# Nanobody substitutions against a clostridial DUF4314 protein

The target was a DUF4314 domain-containing protein from Clostridia.

Target sequence: MQFPSESYLEQLRKQYPKGTKLQLLSMRNETYPILPGTVGEVTHIDDAGSIHMRWENGSSLALIPEIDSFQTVSEAKK

Starting nanobody, numbered sequentially rather than by an antibody scheme: QVQLVESGGGLVQAGGSLRLSCAASGFTVSNSSVGWYRQAPGKQRELVAAISASGFILYADFVEGRFTISRGNAKNTVYLQMNSLSVEDTAVYYCATNQLDPSGESQIYWGQGTQVTVSS

Structure prediction before any mutation:
């Protein structure tokens, strides 16, 4: 596994700051998977480049940007 | 205990409509993530539509505006309204929810499925 560069980590942290709401589109199977469409909030990004989450179902399973698919969601009017 | 029971499937002509129901027990649909999936013979199960606990909706690209997911909170039921059906929509349709088990671990619970068959 390659270690992420400092510039990559800086960009990732700027793109996904604490509090960003993300919706899962797909995740590689894990022991405790999250259903696509579930929304969560970013808590932090670690030095390995994993995006740590607090999901609506209470899970804290992290996202791996190179493997998992997700999109930013925001409070849409109406 | 978490249970999901699908209903509303059947045989329909192309261009027709069906409304699927997912009756839930052991959890409350109004504050849960619930999704619809389908599996045709020889294919892998694929997402059709999902609604998050806070109400964000995700549709698969192939839905193309033809299906609508919604919650009926009074009946603790999630619906999939399917319009403009084509032969390609033929599959077993499953509903699923994502809940923490008693150990605090995330689990996906599946219903038994309902068959949808679209004839030309």

All structures were computed, and each effect came from comparing predicted interfaces, not from measurement.

## Round 1: p.Ser52Phe

Binder Ser52, in CDR2, rested against target Val39 and was replaced with phenylalanine. Predicted binding was greatly diminished relative to the starting design, which remained the template, the best design so far. The variant could not be placed reliably on the target, perhaps because the ring needed more room than serine.

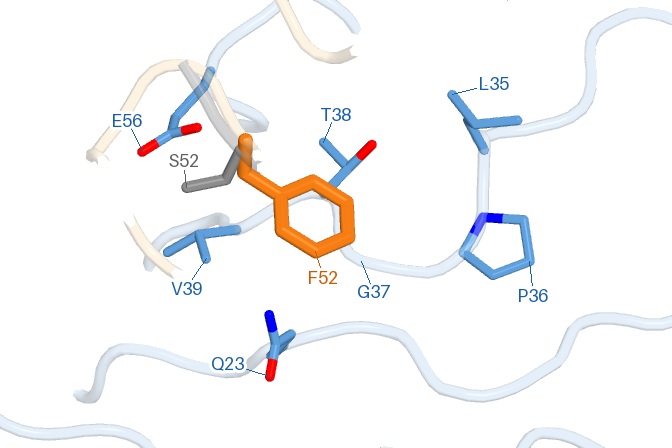
p.Ser52Phe overlaid on the template pose, with the old side chain gray, the new one orange and target residues, including Gly37, Thr38 and Val39, blue. Each close-up shows one of several predicted models, with close polar atoms joined by dashes; the text counts only contacts that most of the models share.

## Round 2: p.Phe56Met

In CDR2, binder Phe56 lay against target Val39, Val73 and Ser74. When methionine was modeled there, the complex was destabilized, and the substitution was dropped. Met56 kept both valine contacts and reached target Ala76 instead of Ser74. A flexible chain may have covered this hydrophobic patch less well than a ring.

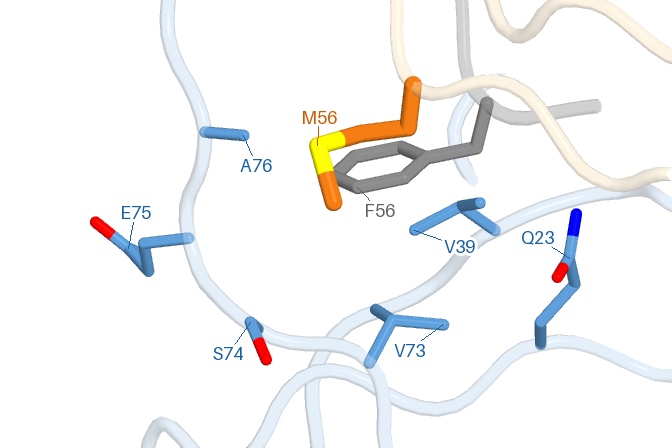
p.Phe56Met beside target Val39, Val73, Ser74 and Ala76.

## Round 3: p.Phe56Leu

The same ring, over target Val39, Val73 and Ser74, was changed to leucine. Carrying it, the binder was predicted to attach about as firmly, and the template stood. Leu56 touched target Gln23, Val73 and Ala76. Binder Tyr37 gained contact with target Pro36, while binder Ser54 lost its hydrogen bonds to target Glu56, so gains and losses may have balanced.

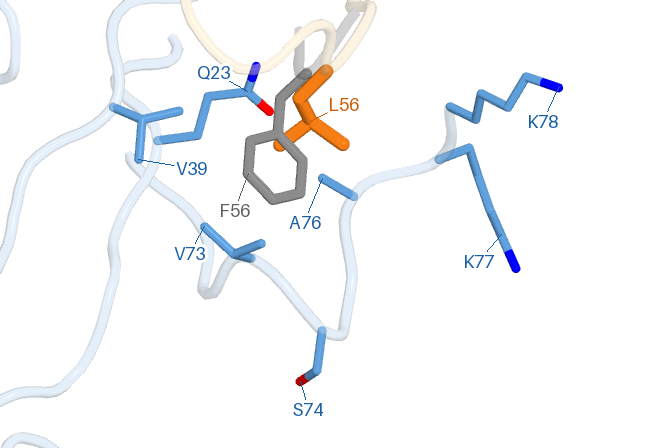
p.Phe56Leu beside target Gln23, Val39, Val73 and Ala76.

## Round 4: p.Ser52Ile

Isoleucine replaced binder Ser52, next to target Val39. Following this substitution, the modeled complex was far less stable, and serine stayed. No dependable binding orientation emerged. Although a hydrophobic side chain can suit a neighboring valine, the branched bulk probably did not fit.

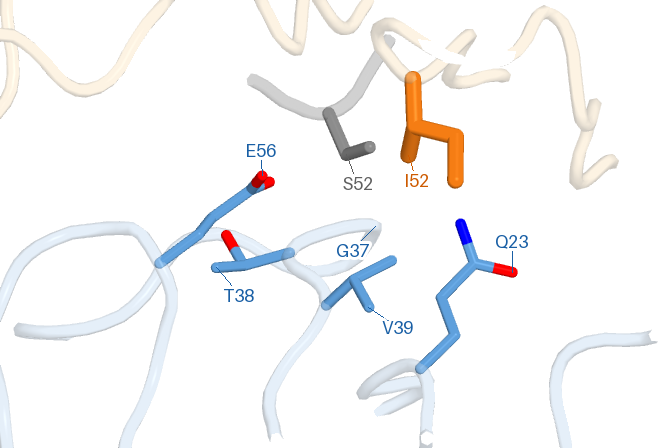
p.Ser52Ile near target Gly37, Thr38, Val39 and Glu56.

## Round 5: p.Thr97Val and p.Asn98Phe

Two CDR3 residues became valine and phenylalanine. Binder Thr97 had only grazed target Leu35, whereas Asn98 had hydrogen-bonded to the backbone of target Pro33 and Leu35 and leaned on Ile34 and Leu35. The variant was predicted to bind less tightly than the template and was set aside. Its placement was uncertain. The ring may have crowded the target loop, but neither substitution was tested alone.

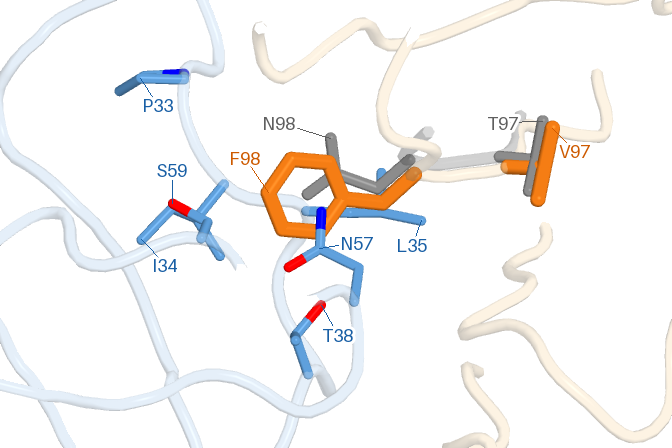
p.Thr97Val and p.Asn98Phe near target Pro33, Ile34 and Leu35.

## Round 6: p.Ser52Arg

This round examined arginine in place of binder Ser52, the neighbor of target Val39. Computed binding fell sharply, and the template was kept. Again no credible arrangement was found. With aromatic, branched and charged replacements all faring poorly, size seemed the likeliest shared problem.

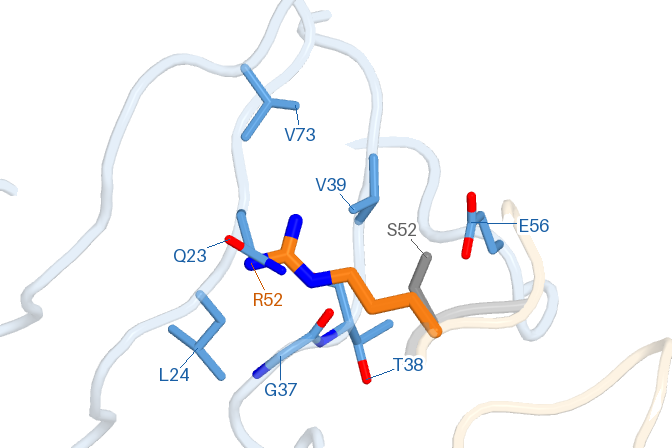
p.Ser52Arg overlaid on the template pose, near target Gln23, Val39 and Glu56.

## Round 7: p.Ile57Leu

Binder Ile57, in CDR2, made only marginal contact with target Gln23. When leucine was modeled in its place, the complex was stabilized, and this variant became the template. Leu57 touched Gln23 just as lightly, so its contacts did not explain the gain.

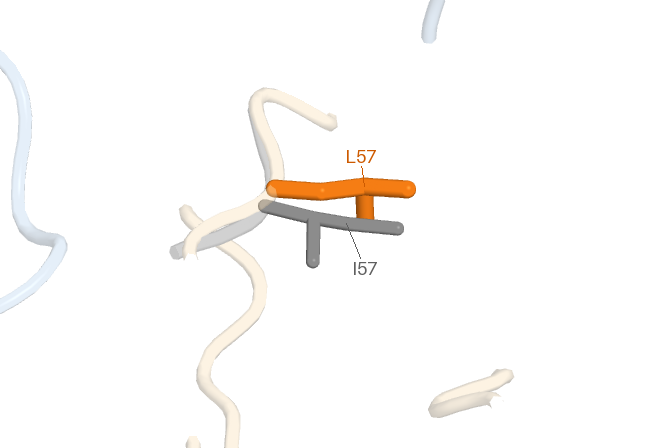
p.Ile57Leu, with no target residue close enough to be drawn.

## Round 8: p.Ser52Met and p.Leu57Tyr

Methionine replaced binder Ser52, against target Val39, and tyrosine replaced binder Leu57, which skimmed target Gln23. Carrying both, the binder was expected to attach less firmly, and neither was retained.

Met52 lay against target Gly37 and Thr38. Tyr57 met target Lys77 and Lys78, forming a hydrogen bond between its backbone and that of Lys77, and binder Tyr37 reached target Pro36. However, binder Ser33 lost its hydrogen bond to target Thr38, and binder Ala53 lost its hold on target Glu56. The longer methionine may have displaced these neighbors, though the two effects could not be separated.

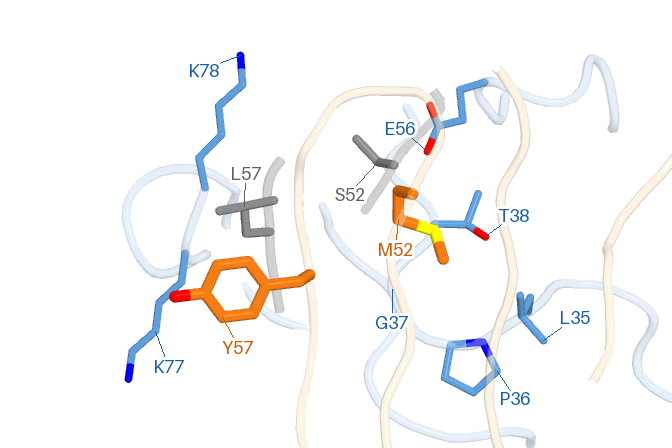
p.Ser52Met and p.Leu57Tyr with target Gly37, Thr38, Glu56, Lys77 and Lys78.

## Round 9: p.Gly35Tyr and p.Asn98Lys

Binder Gly35, in CDR1, had brushed target Leu35, while binder Asn98 had hydrogen-bonded to target Asn57 and the backbone of Pro33 and Leu35. Following their change to tyrosine and lysine, the predicted complex was much less stable, and the pair was discarded. The binder had no well-defined position. Either larger side chain could have crowded the surface around target Leu35.

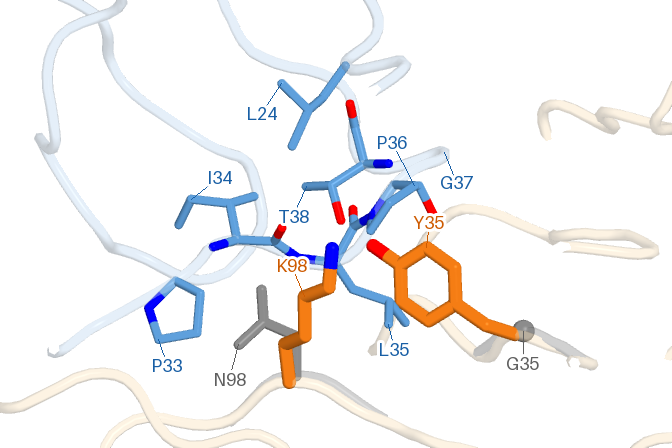
p.Gly35Tyr and p.Asn98Lys overlaid on the template pose, near target Pro33, Ile34 and Leu35.

## Round 10: p.Leu58His

Histidine replaced binder Leu58, a CDR2 residue nestled against target Leu25, Pro36 and Gly37. The variant was predicted to bind far less tightly than the template, so leucine stayed. His58 kept only the Leu25 contact. Other changes included a new hydrogen bond from binder Tyr37 to the target Pro36 backbone and a lost one from binder Ser33 to target Thr38. The polar ring was probably a poor match for this nonpolar patch.

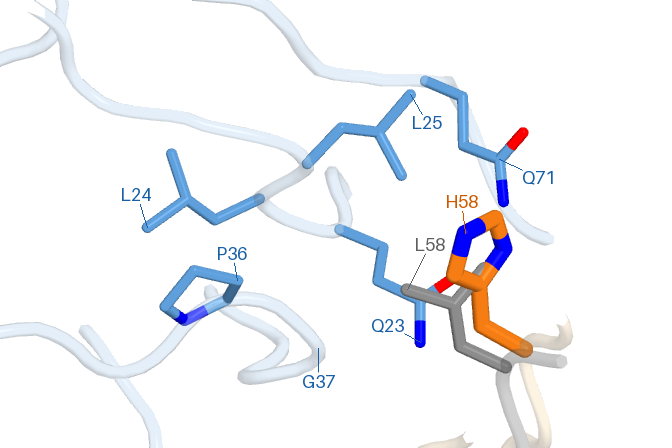
p.Leu58His beside target Leu25, Pro36 and Gly37.

## Round 11: p.Leu100Tyr

Tyrosine was examined at binder Leu100, in CDR3, which sat against target Gly58 and Ser59. Predicted binding was diminished, and the template stood. Tyr100 contacted target Asn57 instead. Binder Ala96 reached target Leu35, but binder Asn98 lost its hydrogen bond to target Asn57, and binder Ser106 its contact with target Tyr32. The larger ring may have unsettled CDR3.

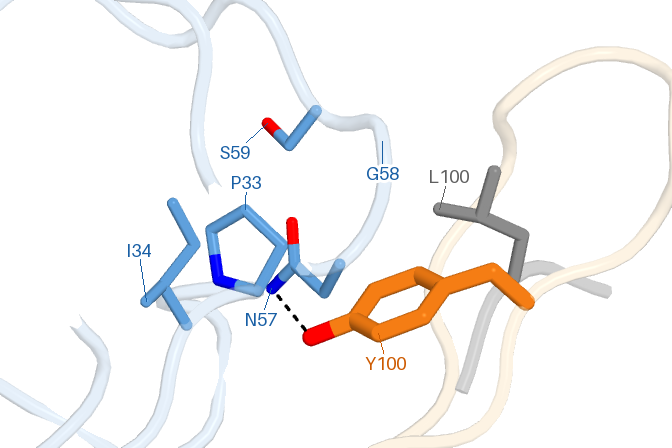
p.Leu100Tyr beside target Asn57, Gly58 and Ser59.

## Round 12: p.Ser106Arg

Binder Ser106, in CDR3, touched target Tyr32 and hydrogen-bonded to target Asn57 and the Pro33 backbone. When arginine was modeled there, the complex was destabilized, and serine was kept. Arg106 bonded to the Asn57 backbone and lay along Asn57 and Gly58. Despite some gains elsewhere, binder Leu100 left target Gly58 and Ser59, and binder Ser33 lost its bond to target Thr38. Arginine seemed too long to bridge the two target loops as serine had.

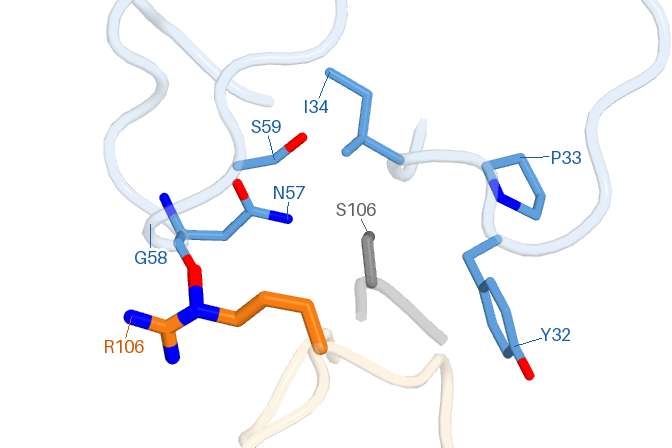
p.Ser106Arg among target Tyr32, Pro33, Asn57 and Gly58.

## Round 13: p.Gly55Lys

Binder Gly55, in CDR2, scarcely reached target Lys77. Carrying lysine there, the binder was predicted to attach less firmly, and glycine remained. Lys55 made equally little contact. Binder Ser33 and Tyr37 gained packing against target Thr38 and Pro36, while binder Asn98 lost its bond to target Asn57. These shifts gave no clear explanation, although charge repulsion or a turn that preferred glycine was plausible.

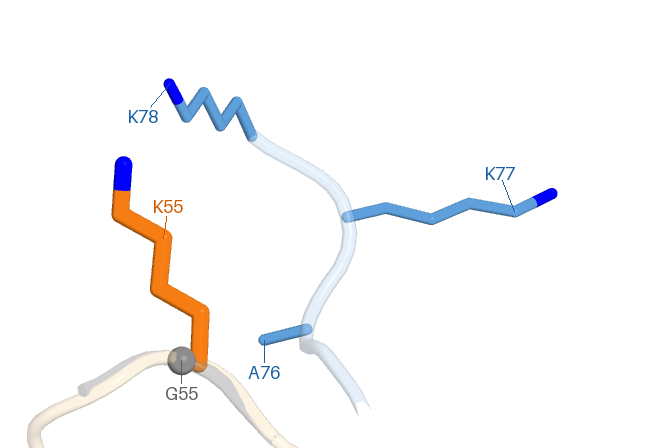
p.Gly55Lys near target Ala76, Lys77 and Lys78.

## Round 14: p.Glu105Tyr

In CDR3, binder Glu105 leaned on target Tyr32. Following its replacement with tyrosine, the computed complex was about equally stable, and the template was unchanged. Tyr105 made the same contact, suggesting that the negative charge mattered little.

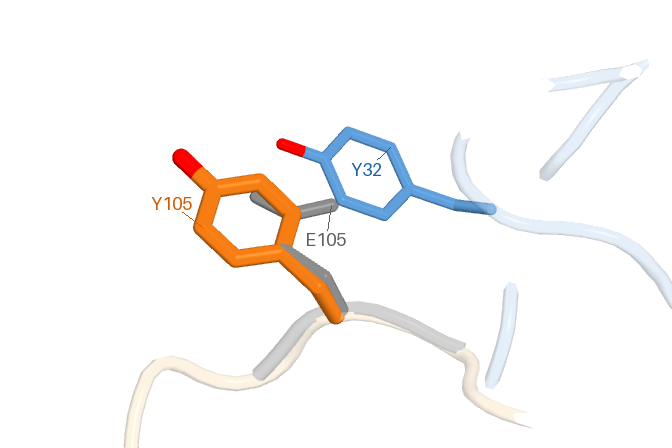
p.Glu105Tyr beside target Tyr32.

## Round 15: p.Ser52Tyr and p.Gln107Met

Tyrosine replaced binder Ser52, against target Val39, and methionine replaced CDR3 Gln107, against target Tyr32. The variant was predicted to bind much less tightly than the template and was dropped. It yielded no trustworthy geometry. Earlier rounds pointed to bulk at position 52, leaving the effect of Met107 unknown.

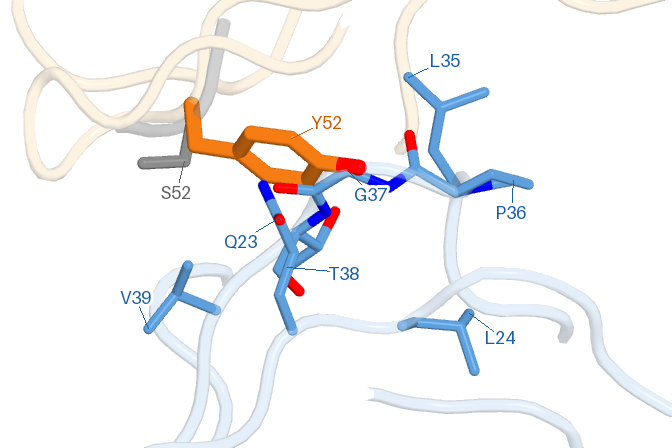
p.Ser52Tyr overlaid on the template pose, near target Gly37, Thr38 and Val39.

## Round 16: p.Phe56Tyr

This round examined tyrosine at binder Phe56, which now covered target Val39, Val73 and Ala76. Predicted binding was enhanced, and the variant became the template. Tyr56 kept both valines and reached target Lys78. Binder Leu57 gained contact with target Lys77 and Lys78 and a backbone-to-backbone hydrogen bond with Lys77, although binder Asn98 lost its bond to target Asn57. Tyrosine probably preserved the ring's hydrophobic fit while offering a polar edge to the target's C-terminal tail.

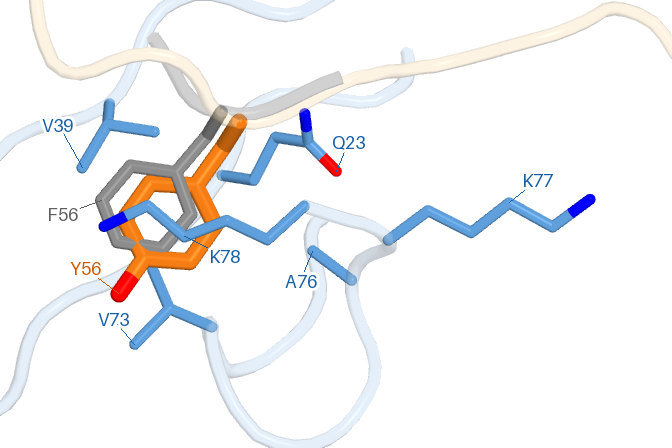
p.Phe56Tyr with target Val39, Val73, Lys77 and Lys78.

## Round 17: p.Tyr59Pro and p.Asn98Gly

Binder Tyr59, in CDR2, had grazed target Lys77. Binder Asn98 had hydrogen-bonded to the backbone of target Pro33 and Leu35 and rested on Ile34 and Leu35. When proline and glycine were modeled together, the complex was stabilized, and both were kept.

Pro59 settled against target Lys77, and binder Ser33 gained packing against target Thr38. Gly98 gave up the hydrogen bonds and only brushed target Leu35 and Asn57. Proline may have steadied CDR2, or glycine may have relieved strain in CDR3, but neither could be credited alone.

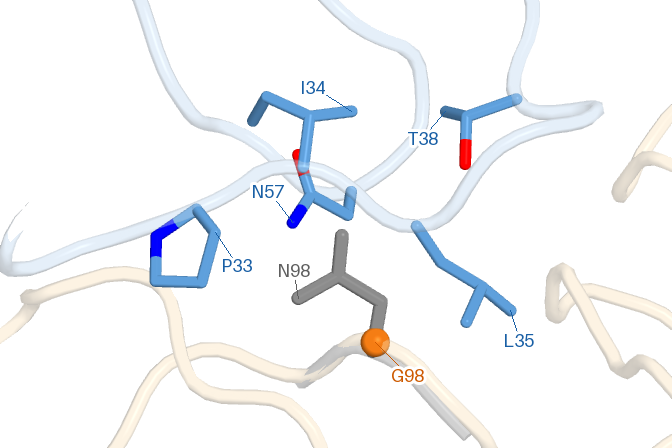
p.Asn98Gly near target Pro33, Ile34, Leu35 and Asn57.

## The combination of p.Phe56Tyr, p.Ile57Leu, p.Tyr59Pro and p.Asn98Gly

The round 17 variant was the best overall. Its predicted binding was far better than that of the starting design, and its interface was modeled with confidence.

Final sequence: QVQLVESGGGLVQAGGSLRLSCAASGFTVSNSSVGWYRQAPGKQRELVAAISASGYLLPADFVEGRFTISRGNAKNTVYLQMNSLSVEDTAVYYCATGQLDPSGESQIYWGQGTQVTVSS

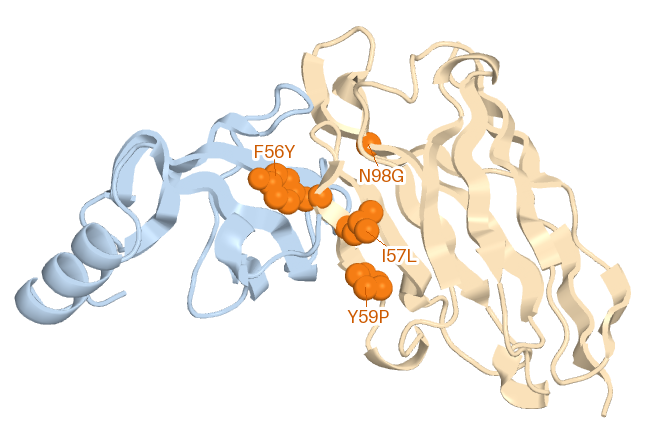
The whole final complex, with the target pale blue, the binder pale orange and side chains that differ from the start as orange spheres.

## What the predictions favored

In CDR2, the predictions favored a small serine at 52 beside target Val39, tyrosine at 56 over target Val39 and Val73, and nonpolar leucine at 58 against target Leu25 and Gly37. Binder Ala53 and Ser54 hydrogen-bonded to target Glu56, while Leu57 and Pro59 engaged the target's tail around Lys77. Outside this loop, binder Ser33 bonded to target Thr38, and framework Tyr37 covered target Leu35.

In CDR3, they favored leucine at 100 along target Asn57 to Ser59, and a short hydrogen-bonding side chain at 106 between target Pro33 and Asn57. Binder Ile108 added hydrophobic contact with target Pro33 and Leu35. Position 105 accepted glutamate or tyrosine, and the hydrogen bonds of binder Asn98 were dispensable, at least alongside Pro59.

The predictions argued most strongly against bulk at binder position 52 and histidine at 58, and also against lysine at 55, methionine at 56, tyrosine at 100 and arginine at 106. Large side chains at 35 and 98 looked unfavorable too, though that evidence came only from paired substitutions.